Researcher: The surface this nanobody covers is a stretch of beta strands and adjoining loops on immunoglobulin-like and fibronectin type III domain-containing protein 1, from Clupeocephala.

The target sequence is: MLLVGIKKKSKVPGVMITQYVEEIPEGKSHPDFTRKPIALTIQEGKLAIFKAICVGEPYPTVTWGRNNGEVTDPEKYQPKFDPNSLEHTLEMPNIKSEQADTYKCFAVNEFGKAVVTVMLNIIEVGYKKKKAQATTETR

The starting nanobody is: QVQLAESGGGLVQPGGSLRLSCSASGGDFDFFYMGWYRQAPGKQRELVASIQNGGGTTTNYADSVKGRFTISRDNVEKRVYLEMNNLKPEDTAVYYCNAIRYADYYWGQGTQVTVSS

Modeller: All structures and binding outcomes here are computed, with none measured. Numbering runs sequentially along each chain, without an antibody scheme. Each variant is built on and compared with the template, the best design so far.

Researcher: What happens with the binder replacements D30S, G54Y and Y102T?

Modeller: The variant underperforms in silico, so the template stays. In CDR3, Y102 lies against target G65 and F106, hydrogen bonds to E70, and makes a backbone hydrogen bond to T63. Threonine may be too short to span that patch, but the variant has no reliable pose, and the other replacements could contribute.

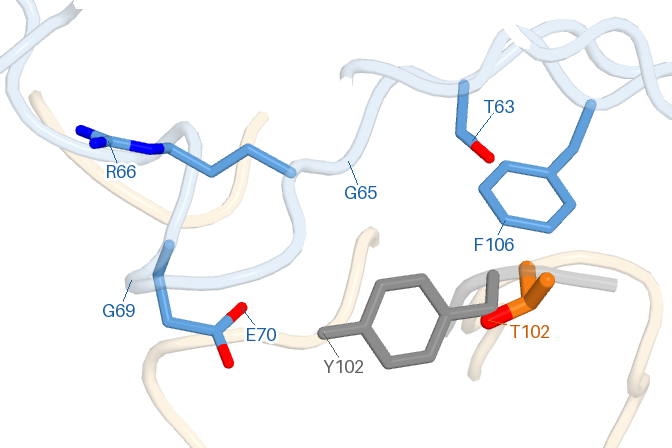
Y102T is overlaid on the template pose near target T63, E70 and F106, with the old side chain gray, the new one orange and target residues blue. The close-ups each come from a single predicted structure, whose polar contacts are dashed; the discussion ignores those that don't recur across predictions.

Researcher: What about R101N in CDR3?

Modeller: It is expected to reduce affinity and is dropped. Binder R101 forms a salt bridge with target E70. Asparagine is shorter and neutral, which probably explains why the variant cannot be placed with confidence.

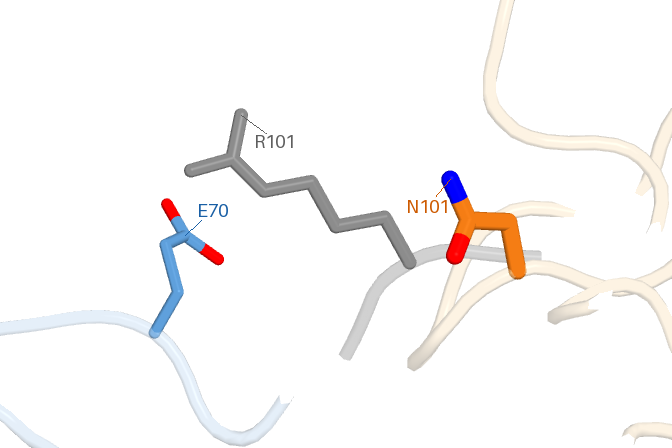
Binder R101N is shown with target E70.

Researcher: And D30N with Y102R?

Modeller: The modelled interface improves, and both enter the template. Binder R102 keeps the backbone hydrogen bond to target T63 and the packing on F106, while forming a salt bridge with E70 and hydrogen bonds to the backbone of R66 and G69. A long, positive side chain plausibly suits this acidic loop. Binder position 30 only grazes target T72 either way, though the two effects are not separated.

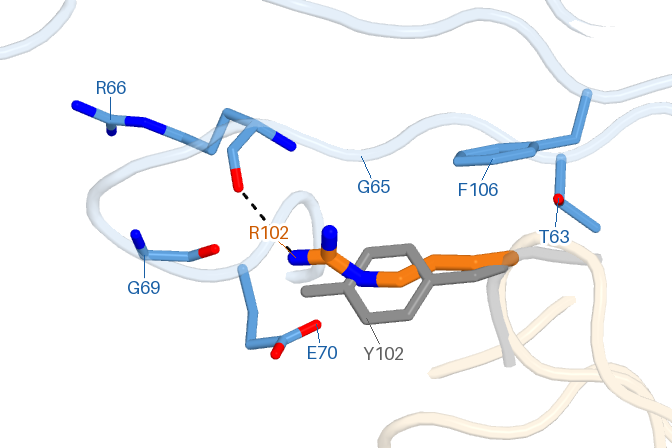
Binder Y102R is shown among target T63, R66, G69, E70 and F106.

Researcher: How do T58S, I100V and A103V fare together?

Modeller: They outperform the template in silico and are carried forward. In CDR2, T58 hardly reaches target P79, whereas S58 hydrogen bonds to its backbone. Binder V100 still rests on target T61, and V103 on target F106 and K113, perhaps filling more space than alanine. The gain comes despite binder R102 losing its bonds to target T63 and G69, and no single replacement can claim it.

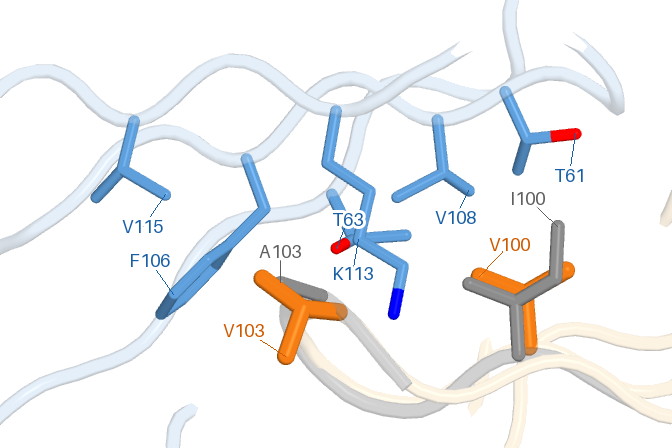
Binder A103V and I100V appear with target T61, F106 and K113.

Researcher: What do R102Y, V103Y and Y105R do?

Modeller: The modelled interface deteriorates sharply, and none is kept. In the template, R102 bonds to the backbone of target R66 and shares target F106 with binder V103, while binder Y105 lies on target V108. Adjacent tyrosines might crowd this patch, but without a dependable pose that is conjecture.

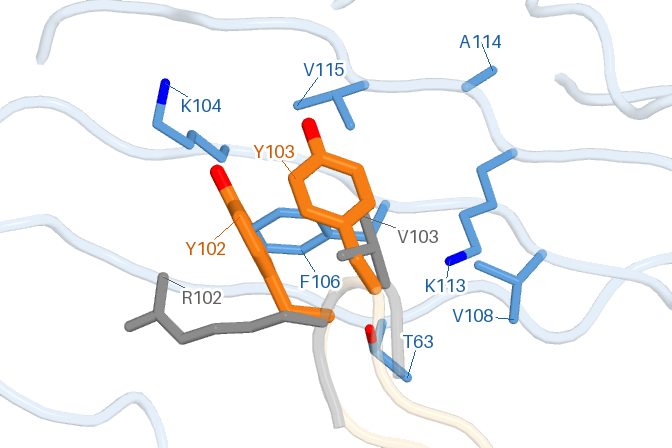
Binder R102Y and V103Y are overlaid on the template pose near target F106, V108 and K113.

Researcher: And R102I alone?

Modeller: It underperforms by a wide margin in silico, so R102 remains. No convincing pose emerges. Isoleucine could in principle pack against target F106, but its side chain cannot hydrogen bond to the backbone of target R66. This suggests the position needs reach and a polar tip as well as packing.

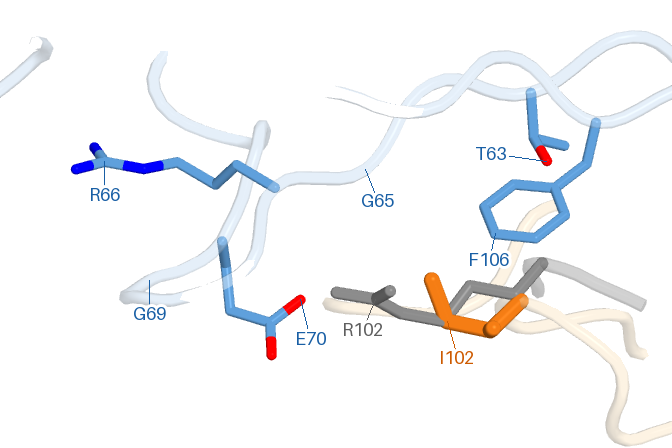
Binder R102I is shown beside target R66, E70 and F106.

Researcher: What does R101N do on the present template?

Modeller: It is expected to reduce affinity greatly and is set aside. The replacement removes the charge that pairs with target E70, and the binder's placement again becomes uncertain. The neighbouring binder R102 apparently cannot compensate.

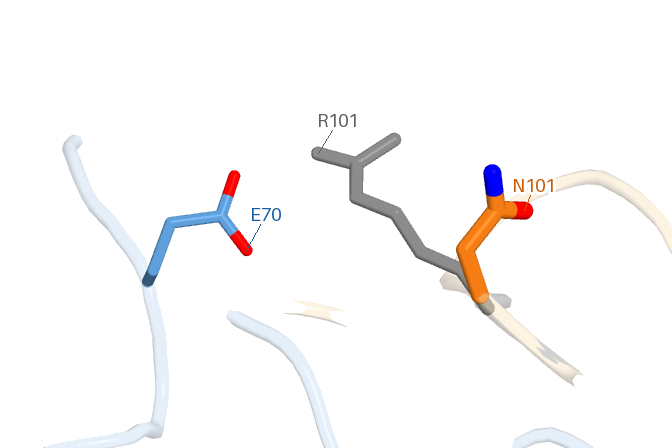
Binder R101N is overlaid on the template pose beside target E70.

Researcher: How about Y33F, V100L and Y105K?

Modeller: That combination underperforms in silico, leaving the template unchanged. Binder F33 adds target T61 to its packing on T63, and binder L100 keeps target T61 while reaching V108. Binder V103 also gains contact with target V108, and K105 packs there as the tyrosine does. However, the binder's framework Q44 loses its hydrogen bond to target K28. Extra packing does not ensure a gain, and the contacts do not single out a cause.

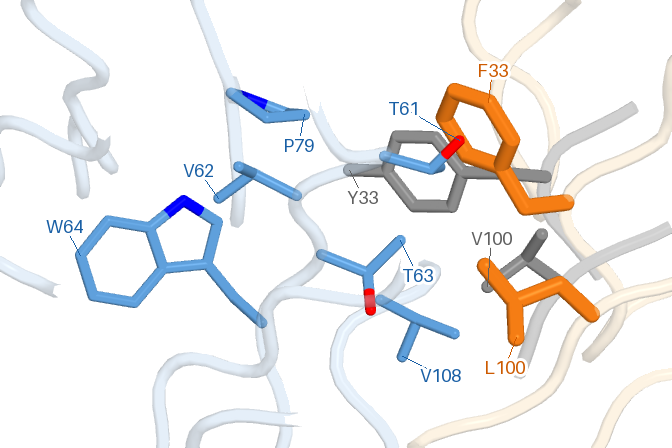
Binder Y33F and V100L appear with target T61, T63 and V108.

Researcher: What comes of Y105A?

Modeller: The modelled interface improves, and A105 joins the template. The tyrosine leans on target V108, whereas alanine makes no lasting contact with the target, so the contacts do not explain the gain. A smaller residue may let CDR3 settle more comfortably.

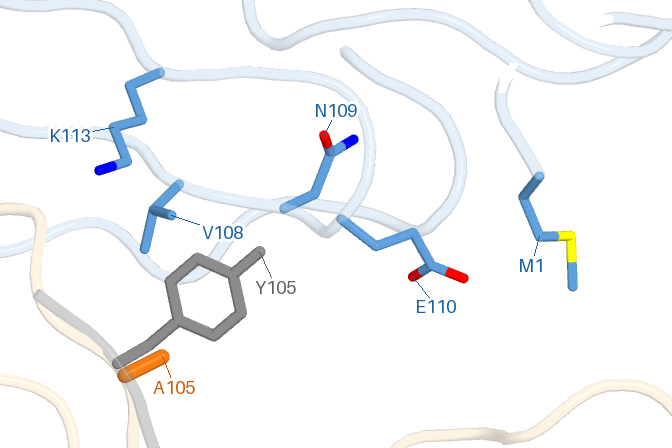
Binder Y105A is shown near target V108, N109 and E110.

Researcher: And F31Y, S58K and V103I?

Modeller: Together they are expected to reduce affinity, so they are left out. Binder I103 keeps the packing on target F106 and K113 and adds a backbone hydrogen bond to K113. But binder Y31 holds target E70 without T72, and K58 gives up serine's bond to the backbone of target P79, merely brushing P79 and K80. Binder N53 also loses its bond to the backbone of target V71. Those losses may outweigh the new bond.

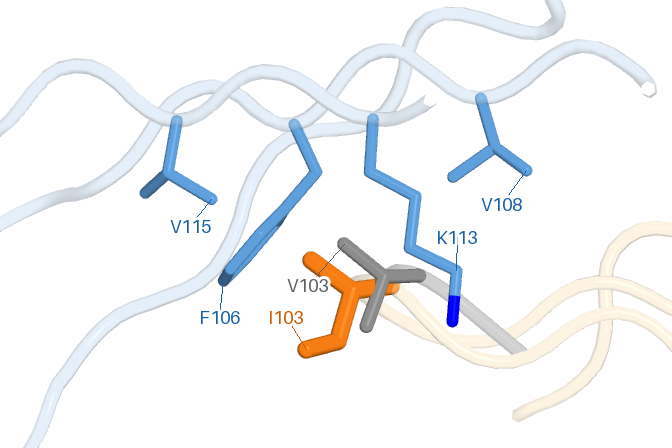
Binder V103I is shown with target F106, V108, K113 and V115.

Researcher: What is the result of Y33F, N53Q and G56Q?

Modeller: This variant outperforms the template in silico and takes its place. Binder F33 covers target T61 as well as T63. The longer Q53 bonds to the backbone of target W64, where N53 bonds to that of V71, and still packs on T72. Binder Q56 lies against target P74 and P79 and bonds to the backbone of Y77, whereas glycine only skims P74. Meanwhile, binder F31 loses target T72, and binder Y37 and S58 lose hydrogen bonds to target T61 and P79, respectively. This variant alone cannot say which replacement helps.

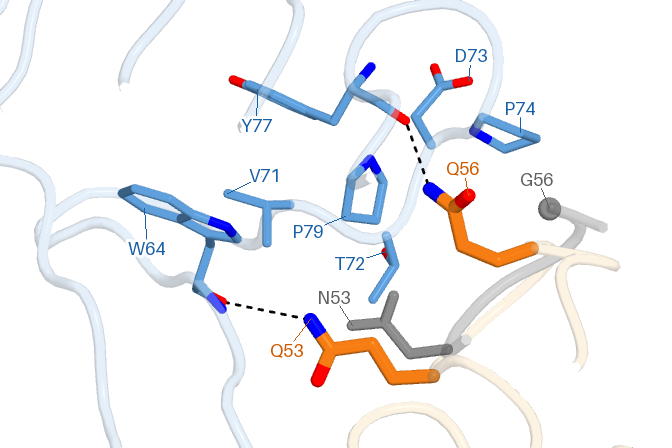
Binder G56Q and N53Q appear with target W64, V71, P74, Y77 and P79.

Researcher: What if Q56G restores the glycine?

Modeller: That is expected to enhance affinity, and the template takes it. Glutamine's contacts go, but binder F31 regains target T72 and binder Q52 bonds to the backbone of target V62. Binder Q53 trades packing on target T72 for a bond to the backbone of V71. Glycine may give its neighbours room to fit. The comparison also places the preceding gain with Y33F and N53Q as a pair.

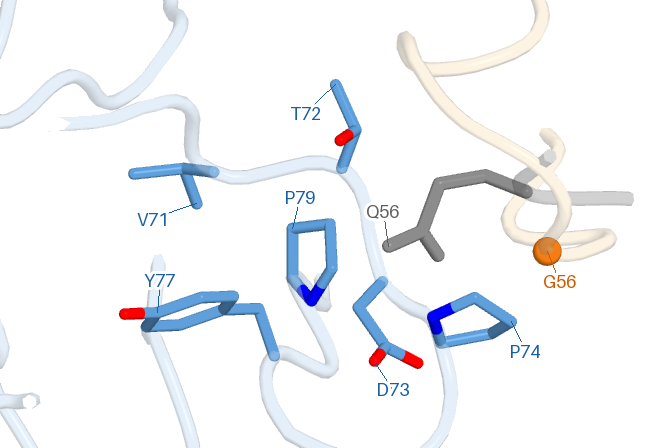
Binder Q56G is shown near target P74, Y77 and P79.

Researcher: How do N30Y, G54F and N98K compare?

Modeller: The modelled interface deteriorates severely, and the template stands. Binder N30 and G54 sit at the fringe of target T72, and binder N98 scarcely meets target T61. Each replacement adds bulk, so light contact may not mean spare room. With no trustworthy pose, the cause stays open.

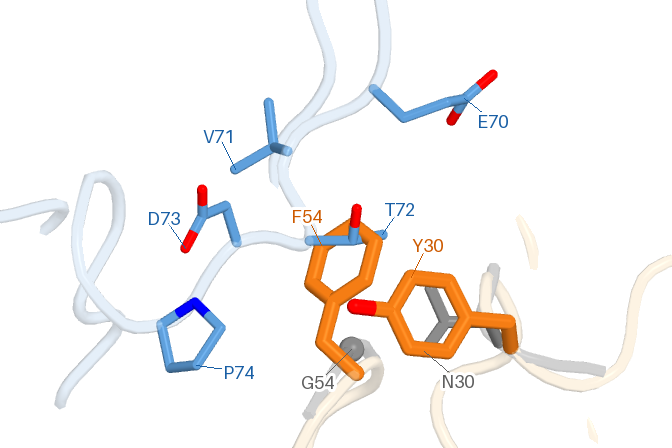
Binder G54F and N30Y are overlaid on the template pose near target E70, T72 and P74.

Researcher: What about F33N, Q53V and R102L?

Modeller: They underperform heavily in silico and are discarded. The binder loses the ring that covers target T61 and T63, the amide that can bond to the backbone of target W64 and V71, and the arginine that reaches the backbone of target R66. No credible pose results. This agrees with R102I, though any of these replacements could contribute.

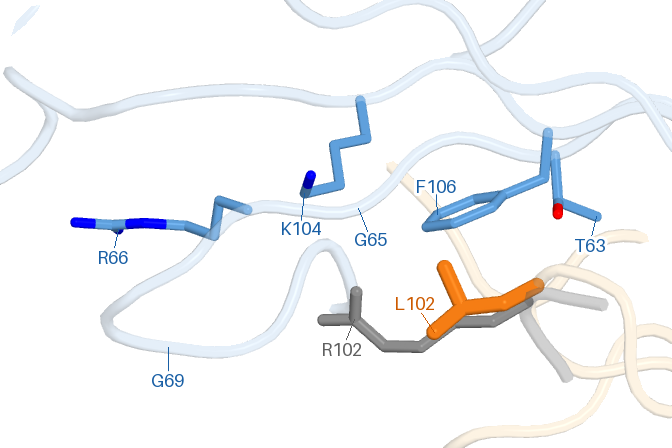
Binder R102L is overlaid on the template pose near target T63, R66 and F106.

Researcher: And R101K?

Modeller: Predicted affinity is about unchanged, so the template keeps R101. Lysine preserves the salt bridge with target E70. Binder Q53 gains packing on target W64, and binder R102 a backbone bond to target T63, while binder F33 and Q52 lose their contacts with target T63 and V62, respectively. Set beside R101N, this suggests that a long, positive side chain is what matters.

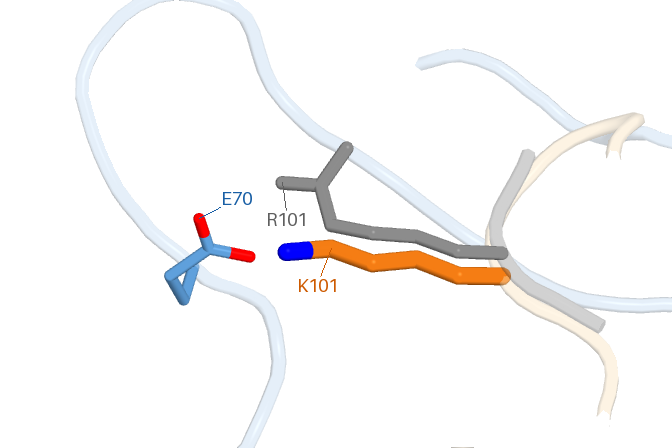
Binder R101K is shown with target E70.

Researcher: Which design is best overall?

Modeller: It is the template carrying D30N, Y33F, N53Q, T58S, I100V, Y102R, A103V and Y105A. It far outperforms the starting nanobody in silico, and its interface is predicted with confidence.

Its sequence is: QVQLAESGGGLVQPGGSLRLSCSASGGDFNFFFMGWYRQAPGKQRELVASIQQGGGTSTNYADSVKGRFTISRDNVEKRVYLEMNNLKPEDTAVYYCNAVRRVDAYWGQGTQVTVSS

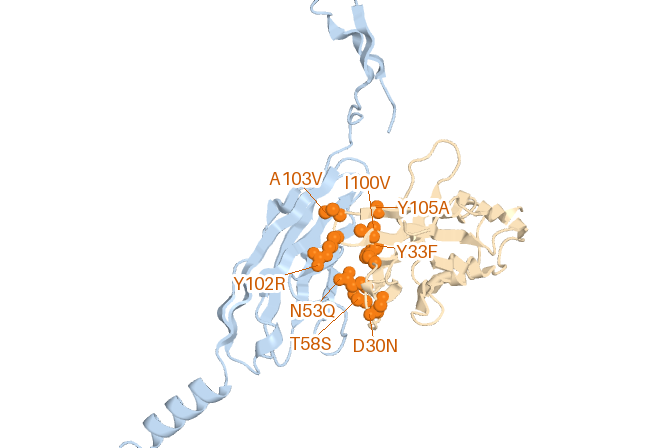
The final complex shows the target in pale blue and the binder in pale orange, with side chains that differ from the start as orange spheres.

Researcher: What does this target want from a binder?

Modeller: The predictions most clearly favor arginine or lysine at binder position 101, paired with target E70, and arginine at 102, reaching the backbone of target R66 while packing on F106. They also favor glycine over glutamine at binder position 56 and alanine over tyrosine at 105, although the larger residues touch more of the target.

Other preferences rest on combined replacements or the final structure. Binder F31 suits target E70 and T72, and binder F33 suits target T61 and T63. Compact valines at binder positions 100 and 103 cover target T61, F106 and K113. Polar Q52, Q53 and S58 in CDR2 bond to the target's backbone, as does the backbone of G55, while framework Q44 and N60 meet target K28 and F81.

The predictions argue against a short, neutral side chain at binder position 101 or a purely aliphatic one at 102. Less certainly, they discourage adding bulk at 30, 54 and 98 together.